Target, an antibiotic biosynthesis monooxygenase from Bordetella: MALHVIASFAARPESFKQVRELLISLIEPIRQDPGCIQCDLVTSADRPLELLFVEQWRGAPELERHLADPGIASVVQQAAPMLARPFSLERFTPVG

Starting binder, a nanobody numbered sequentially along its chain: EVQLVESGGGLVQAGGSLRLSCVASGITISGILMAWYRQPPGNERDWVATILLGNTFYADSVKGRFTVSRDNAKNTLYLQMNSLEPEDTATYYCWDSQHKIWGQGTLVTVSS

Structure prediction before any mutation:
């Protein structure tokens, strides 16, 4: 069953450009992962310094392998000191 | 309900060690990105360490001295703090990235 994910990076104002560029670099590698059904990077209309990955994965094992990837780990480490609020990653099951 | 409860803080001499615990209830933390943050007196919360699926990451200021780990059987996150310095004085918090909750914090005071 497909797994929906929202990962949030709420950047500090002075770091927004750096965080955005860092996250943009992940879009194509994530889309090329065979477990990835969908990956979009969006900004919040109501919180413009918040960058969100909106993703769909084929299943939990595929997501877990992705999260264990060294490239993802590197981005999380680089982003962490630049965030105004901590990184979050919420998992959802579709209702409709 | 999901709760995180930190413990293990206290007063310690510079050069000493402490081990902090963060016990989770209402959820299983084994697959969740968990982190430690600290808030020095009069300052914002600063990132300390992150653990995700066996990968660990550290702020430059604590690298080599602090170790984050997780015991899935006890549903507990740990922070082993060695070679403590006075600038490590802070309230330490654990963070659950999936449920977006903090623990209550545990105070660490490092005396010179």
């Amino acid at each position: 069953m497909a797994l929906h994910v929202i990962a949030s990076f709420a950047a500090r104002p002075e770091s927004f450009k750096q965080v955005r560029e860092l996250l943009i670099s992940l879009i194509e590698p994530i889309r090329q992962d065979p477990g990835c059904i969908q990956c979009d990077l969006v900004t919040s209309a109501d919180r413009p310094l918040e960058l969100l990955f909106v993703e769909q994965w084929r299943g939990a094992p595929e997501l877990e392998r992705h999260l264990a990837d060294p490239g993802i780990a590197s981005v999380v480490q680089q982003a962490a000191p630049m965030l105004a609020r901590p990184f979050s990653l919420e998992r959802f099951t579709p209702v409709g | 309900e999901v709760q995180l409860v930190e413990s293990g803080g206290g007063l310690v001499q510079a050069g000493g060690s402490l081990r902090l615990s963060c016990v989770a209830s209402g959820i299983t933390i084994s697959g969740i990105l968990m982190a430690w943050y600290r808030q020095p007196p009069g300052n914002e919360r600063d990132w300390v360490a992150t653990i995700l699926l066996g990968n660990t990451f550290y702020a430059d200021s604590v690298k080599g001295r602090f170790t984050v780990s997780r015991d899935n059987a006890k549903n507990t996150l740990y922070l082993q703090m060695n070679s403590l310095e006075p600038e490590d004085t802070a309230t330490y918090y654990c963070w659950d990235s999936q449920h977006k909750i903090w623990g209550q914090g545990t105070l660490v005071t490092v005396s010179s």

The site spanned the target's helical stretch from A60 to A80, the loop from P81 to F87, and the strand from S88 to R91. The nanobody's CDR2 lay against the helices, CDR1 and CDR3 met the strand and F87, and framework residues Y37, W47 and W102 rested on the loop. All structures and binding effects here were computed, not measured.

## Step 1: L33E

Binder L33, in CDR1, lay against target F87. With glutamate there, predicted affinity fell. E33 still touched F87 and formed a salt bridge with target R91, but that probably did not repay the cost of partly burying a charge beside an aromatic ring.

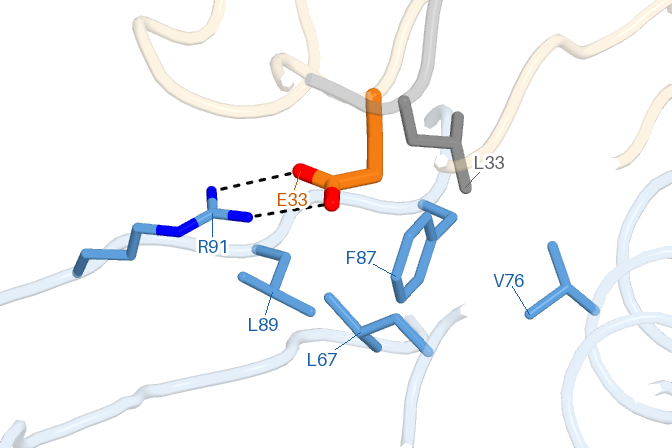
L33E near target F87, L89 and R91, with the old side chain gray, the new one orange and the target's residues blue. The close-ups each come from a single predicted structure, whose polar contacts are dashed; the text follows the consensus of the predictions, so the two can differ.

## Step 2: S30D/N55A/F57Y

Binder S30, in CDR1, had no steady contact. In CDR2, N55 hydrogen-bonded to the backbone of target A68, and F57 leaned on target A73 and Q77. The trio was predicted to stabilize the complex and became the working design.

D30 found no steady partner, while A55 settled on target L67. Y57 kept the old contacts, added target V76 and hydrogen-bonded to the backbone of L67. Tyrosine plausibly suits this spot because it offers both a ring and a hydroxyl, though the three substitutions share the credit. Nearby, binder L33, L52 and Y58 picked up target S88, L89 and Q77, respectively, while some contacts with target A68 and F87 disappeared.

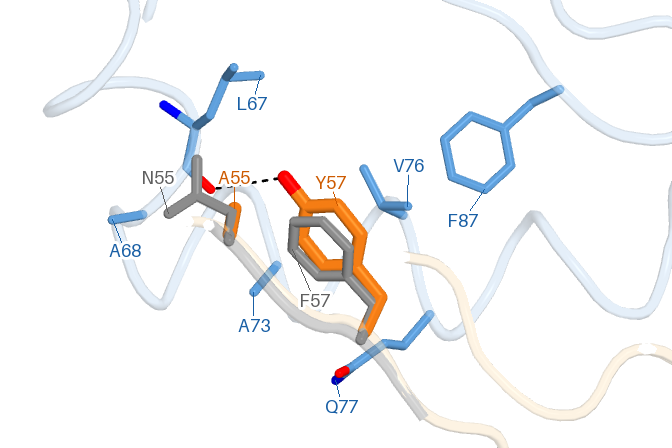
F57Y and N55A near target L67, A68, A73, V76 and Q77, with the old binder laid onto the new pose.

## Step 3: G54R

Binder G54, in CDR2, had no consistent partner on the target. Arginine was predicted to diminish binding sharply. R54 met target E64 through a salt bridge and a backbone hydrogen bond, but binder L33 lost target S88 and binder W47 lost target P81. The loop may need glycine's flexibility or small size to sit properly.

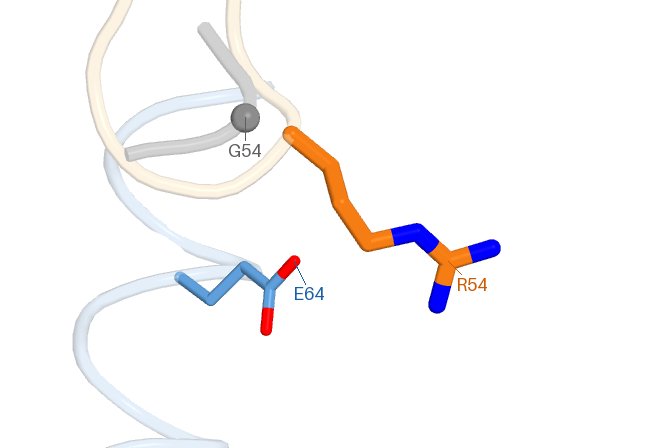
G54R beside target E64.

## Step 4: L52R/L53I/S97R

In CDR2, L52 touched target L67 and L89, and L53 touched target E64. In CDR3, S97 sat against target S88. This variant ranked far worse, and no reliable binding arrangement emerged. Long, charged arginines may have been hard to fit into a leucine-lined patch and against the strand, but no single substitution could be blamed.

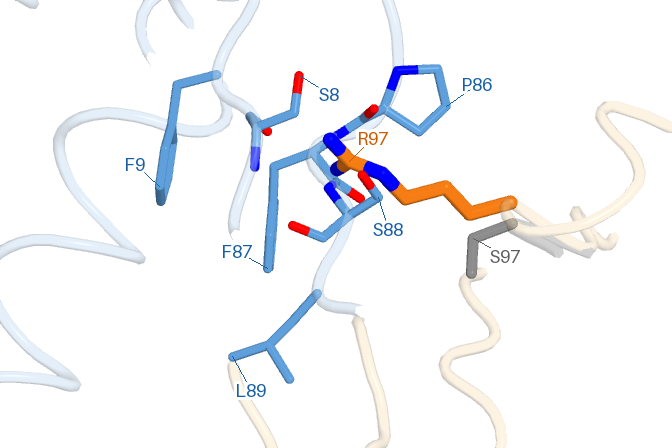
S97R near target P86, F87, S88 and L89, with the variant laid onto the earlier design's pose.

## Step 5: L33K/L52V/A55H

Binder L33 contacted target F87 and S88, binder L52 bridged target L67 and L89, and binder A55 rested on L67. Together, the substitutions were predicted to destabilize the complex severely. The variant could not be placed on the target with confidence. A charge beside F87 or a bulkier ring beside L67 might have contributed, but the effects were inseparable.

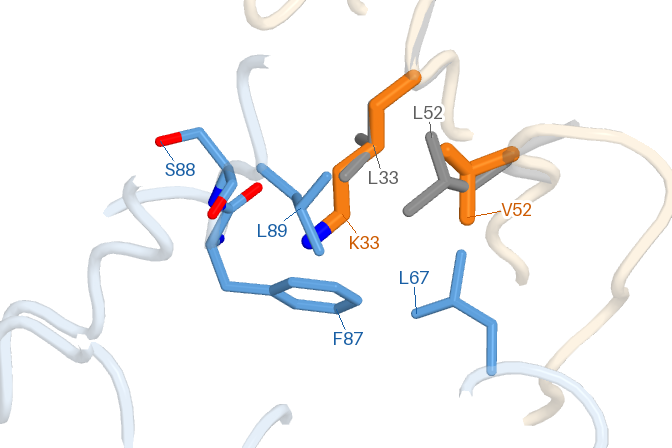
L33K and L52V near target L67, F87, S88 and L89, with the variant laid onto the earlier design's pose.

## Step 6: S97A

Binder S97 lay against target S88 on the strand. Removing its hydroxyl made predicted affinity fall steeply. A97 still touched S88, but binder L33 lost that residue, binder L52 lost target L89, and binder A55 slid from target L67 to A68. Such scattered changes suggest that the hydroxyl helped position CDR3, and with it the whole nanobody.

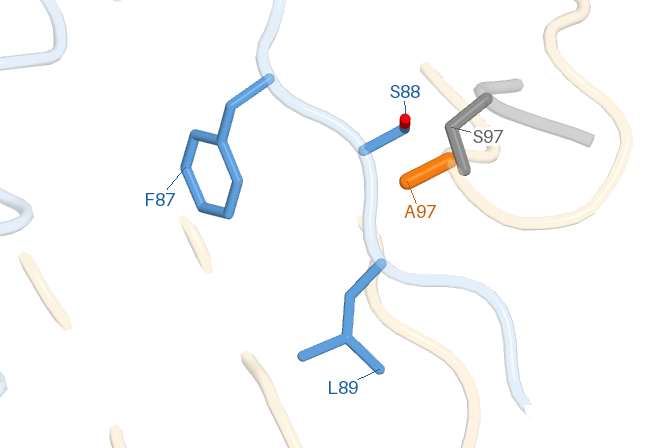
S97A beside target F87, S88 and L89.

## Step 7: L52V

Binder L52 reached both target L67 and L89. Valine, now tried alone, outperformed it in silico and was carried forward. V52 touched only L67, so the contacts offered no obvious reason for the gain. A shorter hydrophobic side chain may have let CDR2 sit more comfortably. The result also made L52V an unlikely cause of the drop in step 5.

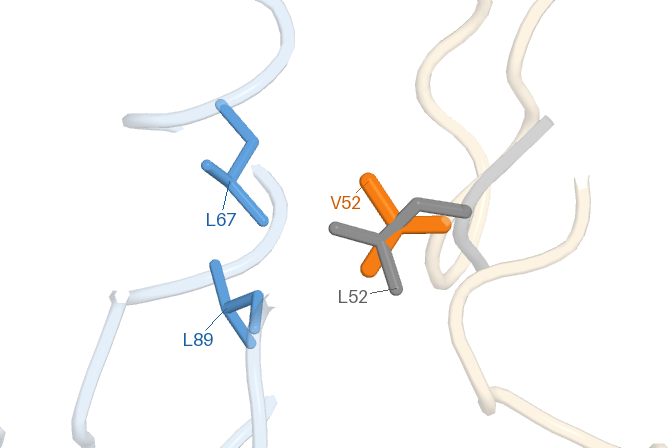
L52V near target L67 and L89.

## Step 8: H99Y

Binder H99, in CDR3, made no lasting contact with the target. Tyrosine was predicted to boost binding and joined the working design. Y99 had no steady contact either, but binder W95 now extended over target F87 and S88. The benefit was probably indirect, through the shape of CDR3.

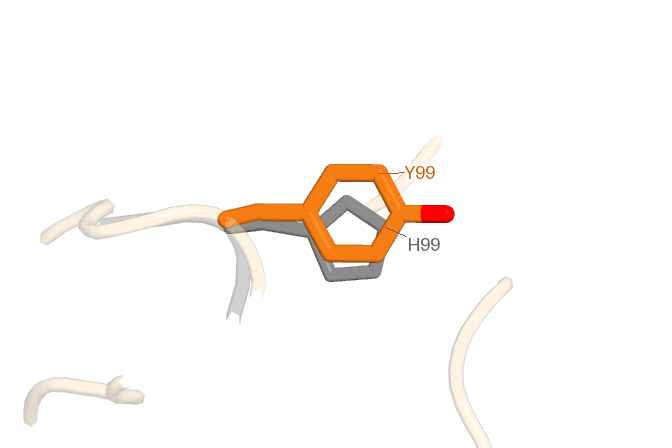
H99Y, with no target residue close enough to be drawn.

## Step 9: G31T

Binder G31, in CDR1, only grazed target R91. The threonine variant ranked worse, so glycine stayed. T31 had no steady partner, although its neighbor I32 moved onto target L89 and R91. Adding a side chain may have pushed CDR1 into a less favorable shape.

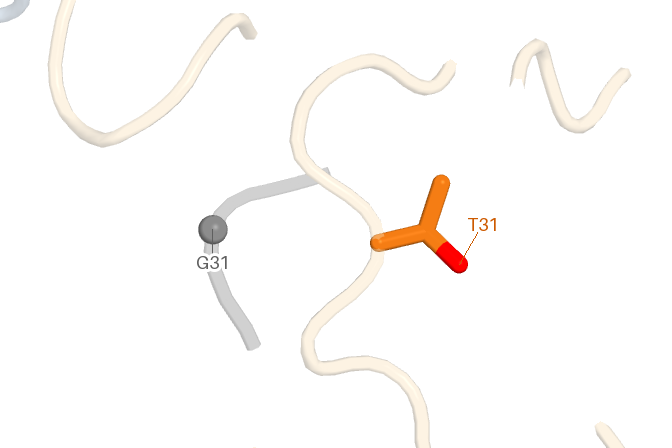
G31T, with the old binder laid onto the new pose and no target residue close enough to be drawn.

## Step 10: T50F

Binder T50, in CDR2, rested on target F87. Phenylalanine underperformed in silico. F50 kept F87 and reached target V76 and A80, while binder E44 formed a salt bridge with target R12. These additions did not explain the decline, though a rigid ring could have crowded the space between helix and loop.

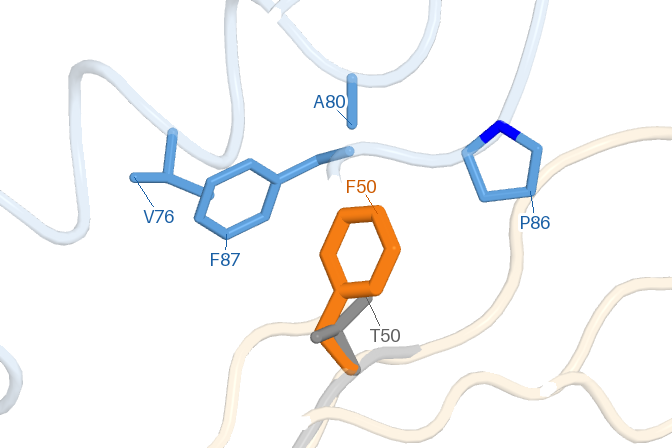
T50F among target V76, A80, P86 and F87.

## Step 11: W95Y

Binder W95, in CDR3, covered target P86, F87 and S88. Swapping it for tyrosine was predicted to destabilize the complex. Y95 retained only P86. Binder V52 gained target L89, but binder S97 lost its hydrogen bond to that residue's backbone, and binder K100 lost its salt bridge with target E90. Tryptophan's broader ring system probably both covered the loop and held CDR3 against the strand.

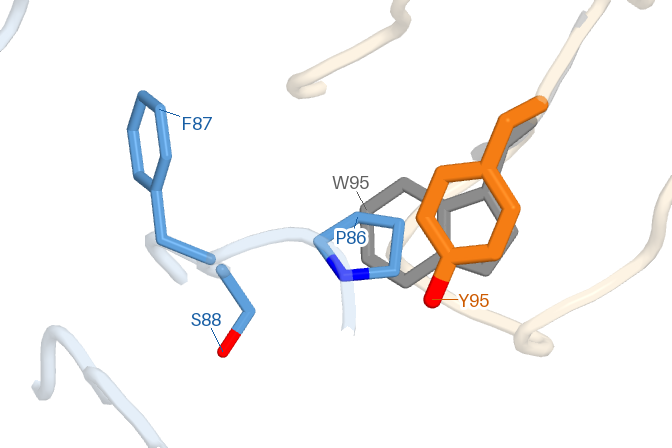
W95Y beside target P86, F87 and S88.

## Step 12: L33S

By now, binder L33 touched target F87, S88 and L89. With serine, predicted affinity was essentially unchanged, and the working design kept leucine.

S33 gave up F87, stayed on S88 and hydrogen-bonded to the backbone of L89, which binder V52 now also touched. Meanwhile, binder S97 lost its own bond to L89, and binder G54 lost a backbone hydrogen bond to target E64. Gains and losses apparently balanced. Read alongside step 1, this suggested that a small, neutral polar group was easier to accommodate here than a charge.

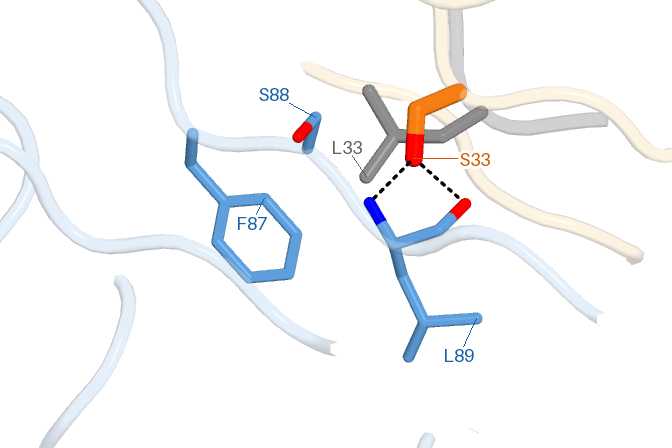
L33S beside target F87, S88 and L89.

## Step 13: G31W

Binder G31, still just brushing target R91, was next replaced with tryptophan. The substitution was predicted to diminish binding. W31 lay on target L89 and R91, and binder Y57 gained target F87. Since threonine and tryptophan both fared worse despite very different contacts, the likeliest explanation was a loop conformation that favors glycine.

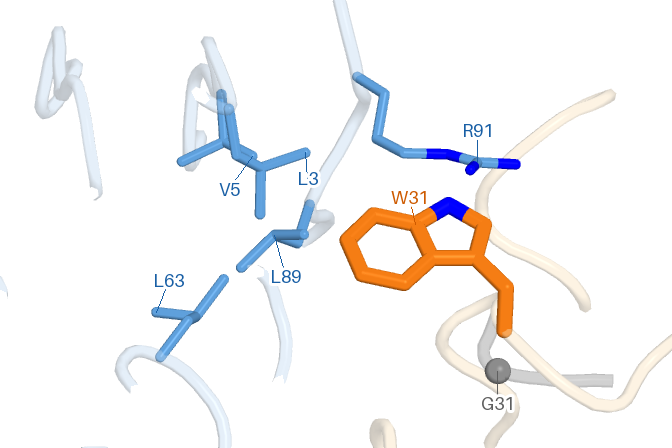
G31W near target L3, V5, L63, L89 and R91.

## Step 14: Y57A

Binder Y57 lay across target A73, V76 and Q77 and hydrogen-bonded to the backbone of target L67. The alanine variant ranked far worse, with no dependable placement on the target. Losing ring and hydroxyl together probably removed a main anchor on the helices.

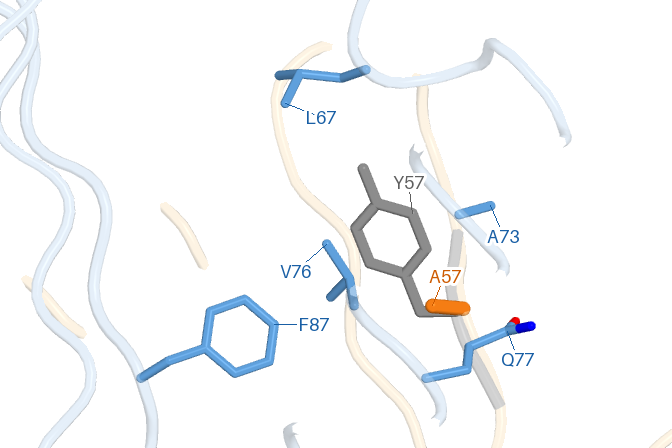
Y57A near target L67, A73, V76 and Q77, with the variant laid onto the earlier design's pose.

## Step 15: L53Y

Binder L53 sat against target L63 and E64. Tyrosine performed about equally in silico and was not adopted. Y53 kept those contacts, reached target L67 and R91, and hydrogen-bonded to R91. However, binder G54 lost its backbone hydrogen bond to E64, which may have offset the gains.

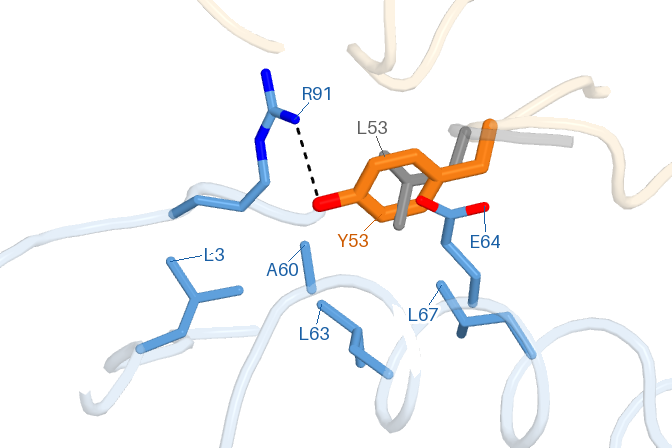
L53Y among target L63, E64, L67 and R91.

## Step 16: D30R/L33Y/Y57P

Binder D30 skimmed target R91, and binder L33 covered target F87 through L89. Binder Y57 held target A73, V76, Q77 and the backbone of L67. Predicted affinity fell dramatically when all three were replaced.

R30 had no steady contact, Y33 touched target L67 and F87, and P57 kept only V76 and Q77. Binder G31, T50 and W95 gained contacts, but binder L53, G54 and A55 lost their holds on target L63, E64 and L67, respectively. Step 14 made the missing tyrosine at 57 a likely contributor, though the other substitutions may also have mattered.

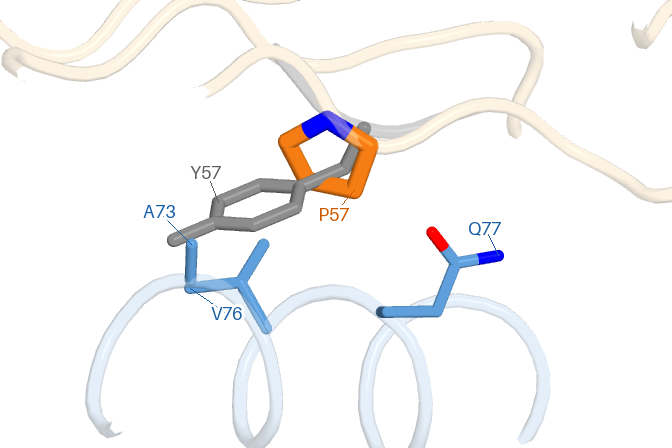
Y57P near target A73, V76 and Q77, with the old binder laid onto the new pose.

## What this target wants

The best design was the one from step 8, carrying S30D/L52V/N55A/F57Y/H99Y. It ranked far better than the start, and its interface was modelled with confidence.

Its sequence: EVQLVESGGGLVQAGGSLRLSCVASGITIDGILMAWYRQPPGNERDWVATIVLGATYYADSVKGRFTVSRDNAKNTLYLQMNSLEPEDTATYYCWDSQYKIWGQGTLVTVSS

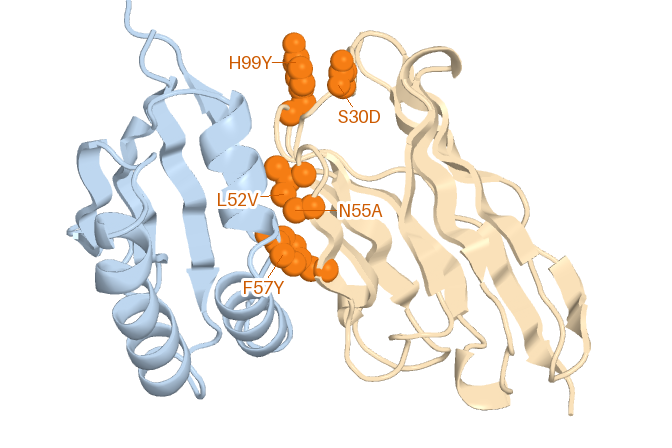
The whole final complex, with the target pale blue, the binder pale orange and side chains that differ from the start as orange spheres.

On the helices, the predictions favored tyrosine at binder position 57, covering target A73, V76 and Q77 and bonding to the backbone of L67. They also favored compact hydrophobic residues against target L67: valine at 52 and, less certainly, alanine at 55.

Along the loop and strand, they favored tryptophan at binder position 95 over target P86 to S88, and serine at 97 beside target S88 and L89. Tyrosine at 99 seemed to help indirectly. Binder Y37, W47 and W102 supplied aromatic contacts to the loop and binder K100 paired with target E90, though none of these was varied. Position 33 accepted leucine or serine, and position 53 leucine or tyrosine.

The predictions argued against replacing the binder's glycines at 31 and 54, putting a charge at 33 or a large ring at 50, and trimming the side chains at 57, 95 or 97. An added salt bridge or wider contact often came with lower predicted affinity, so the designs they favored were those that kept both CDR2 and CDR3 well seated.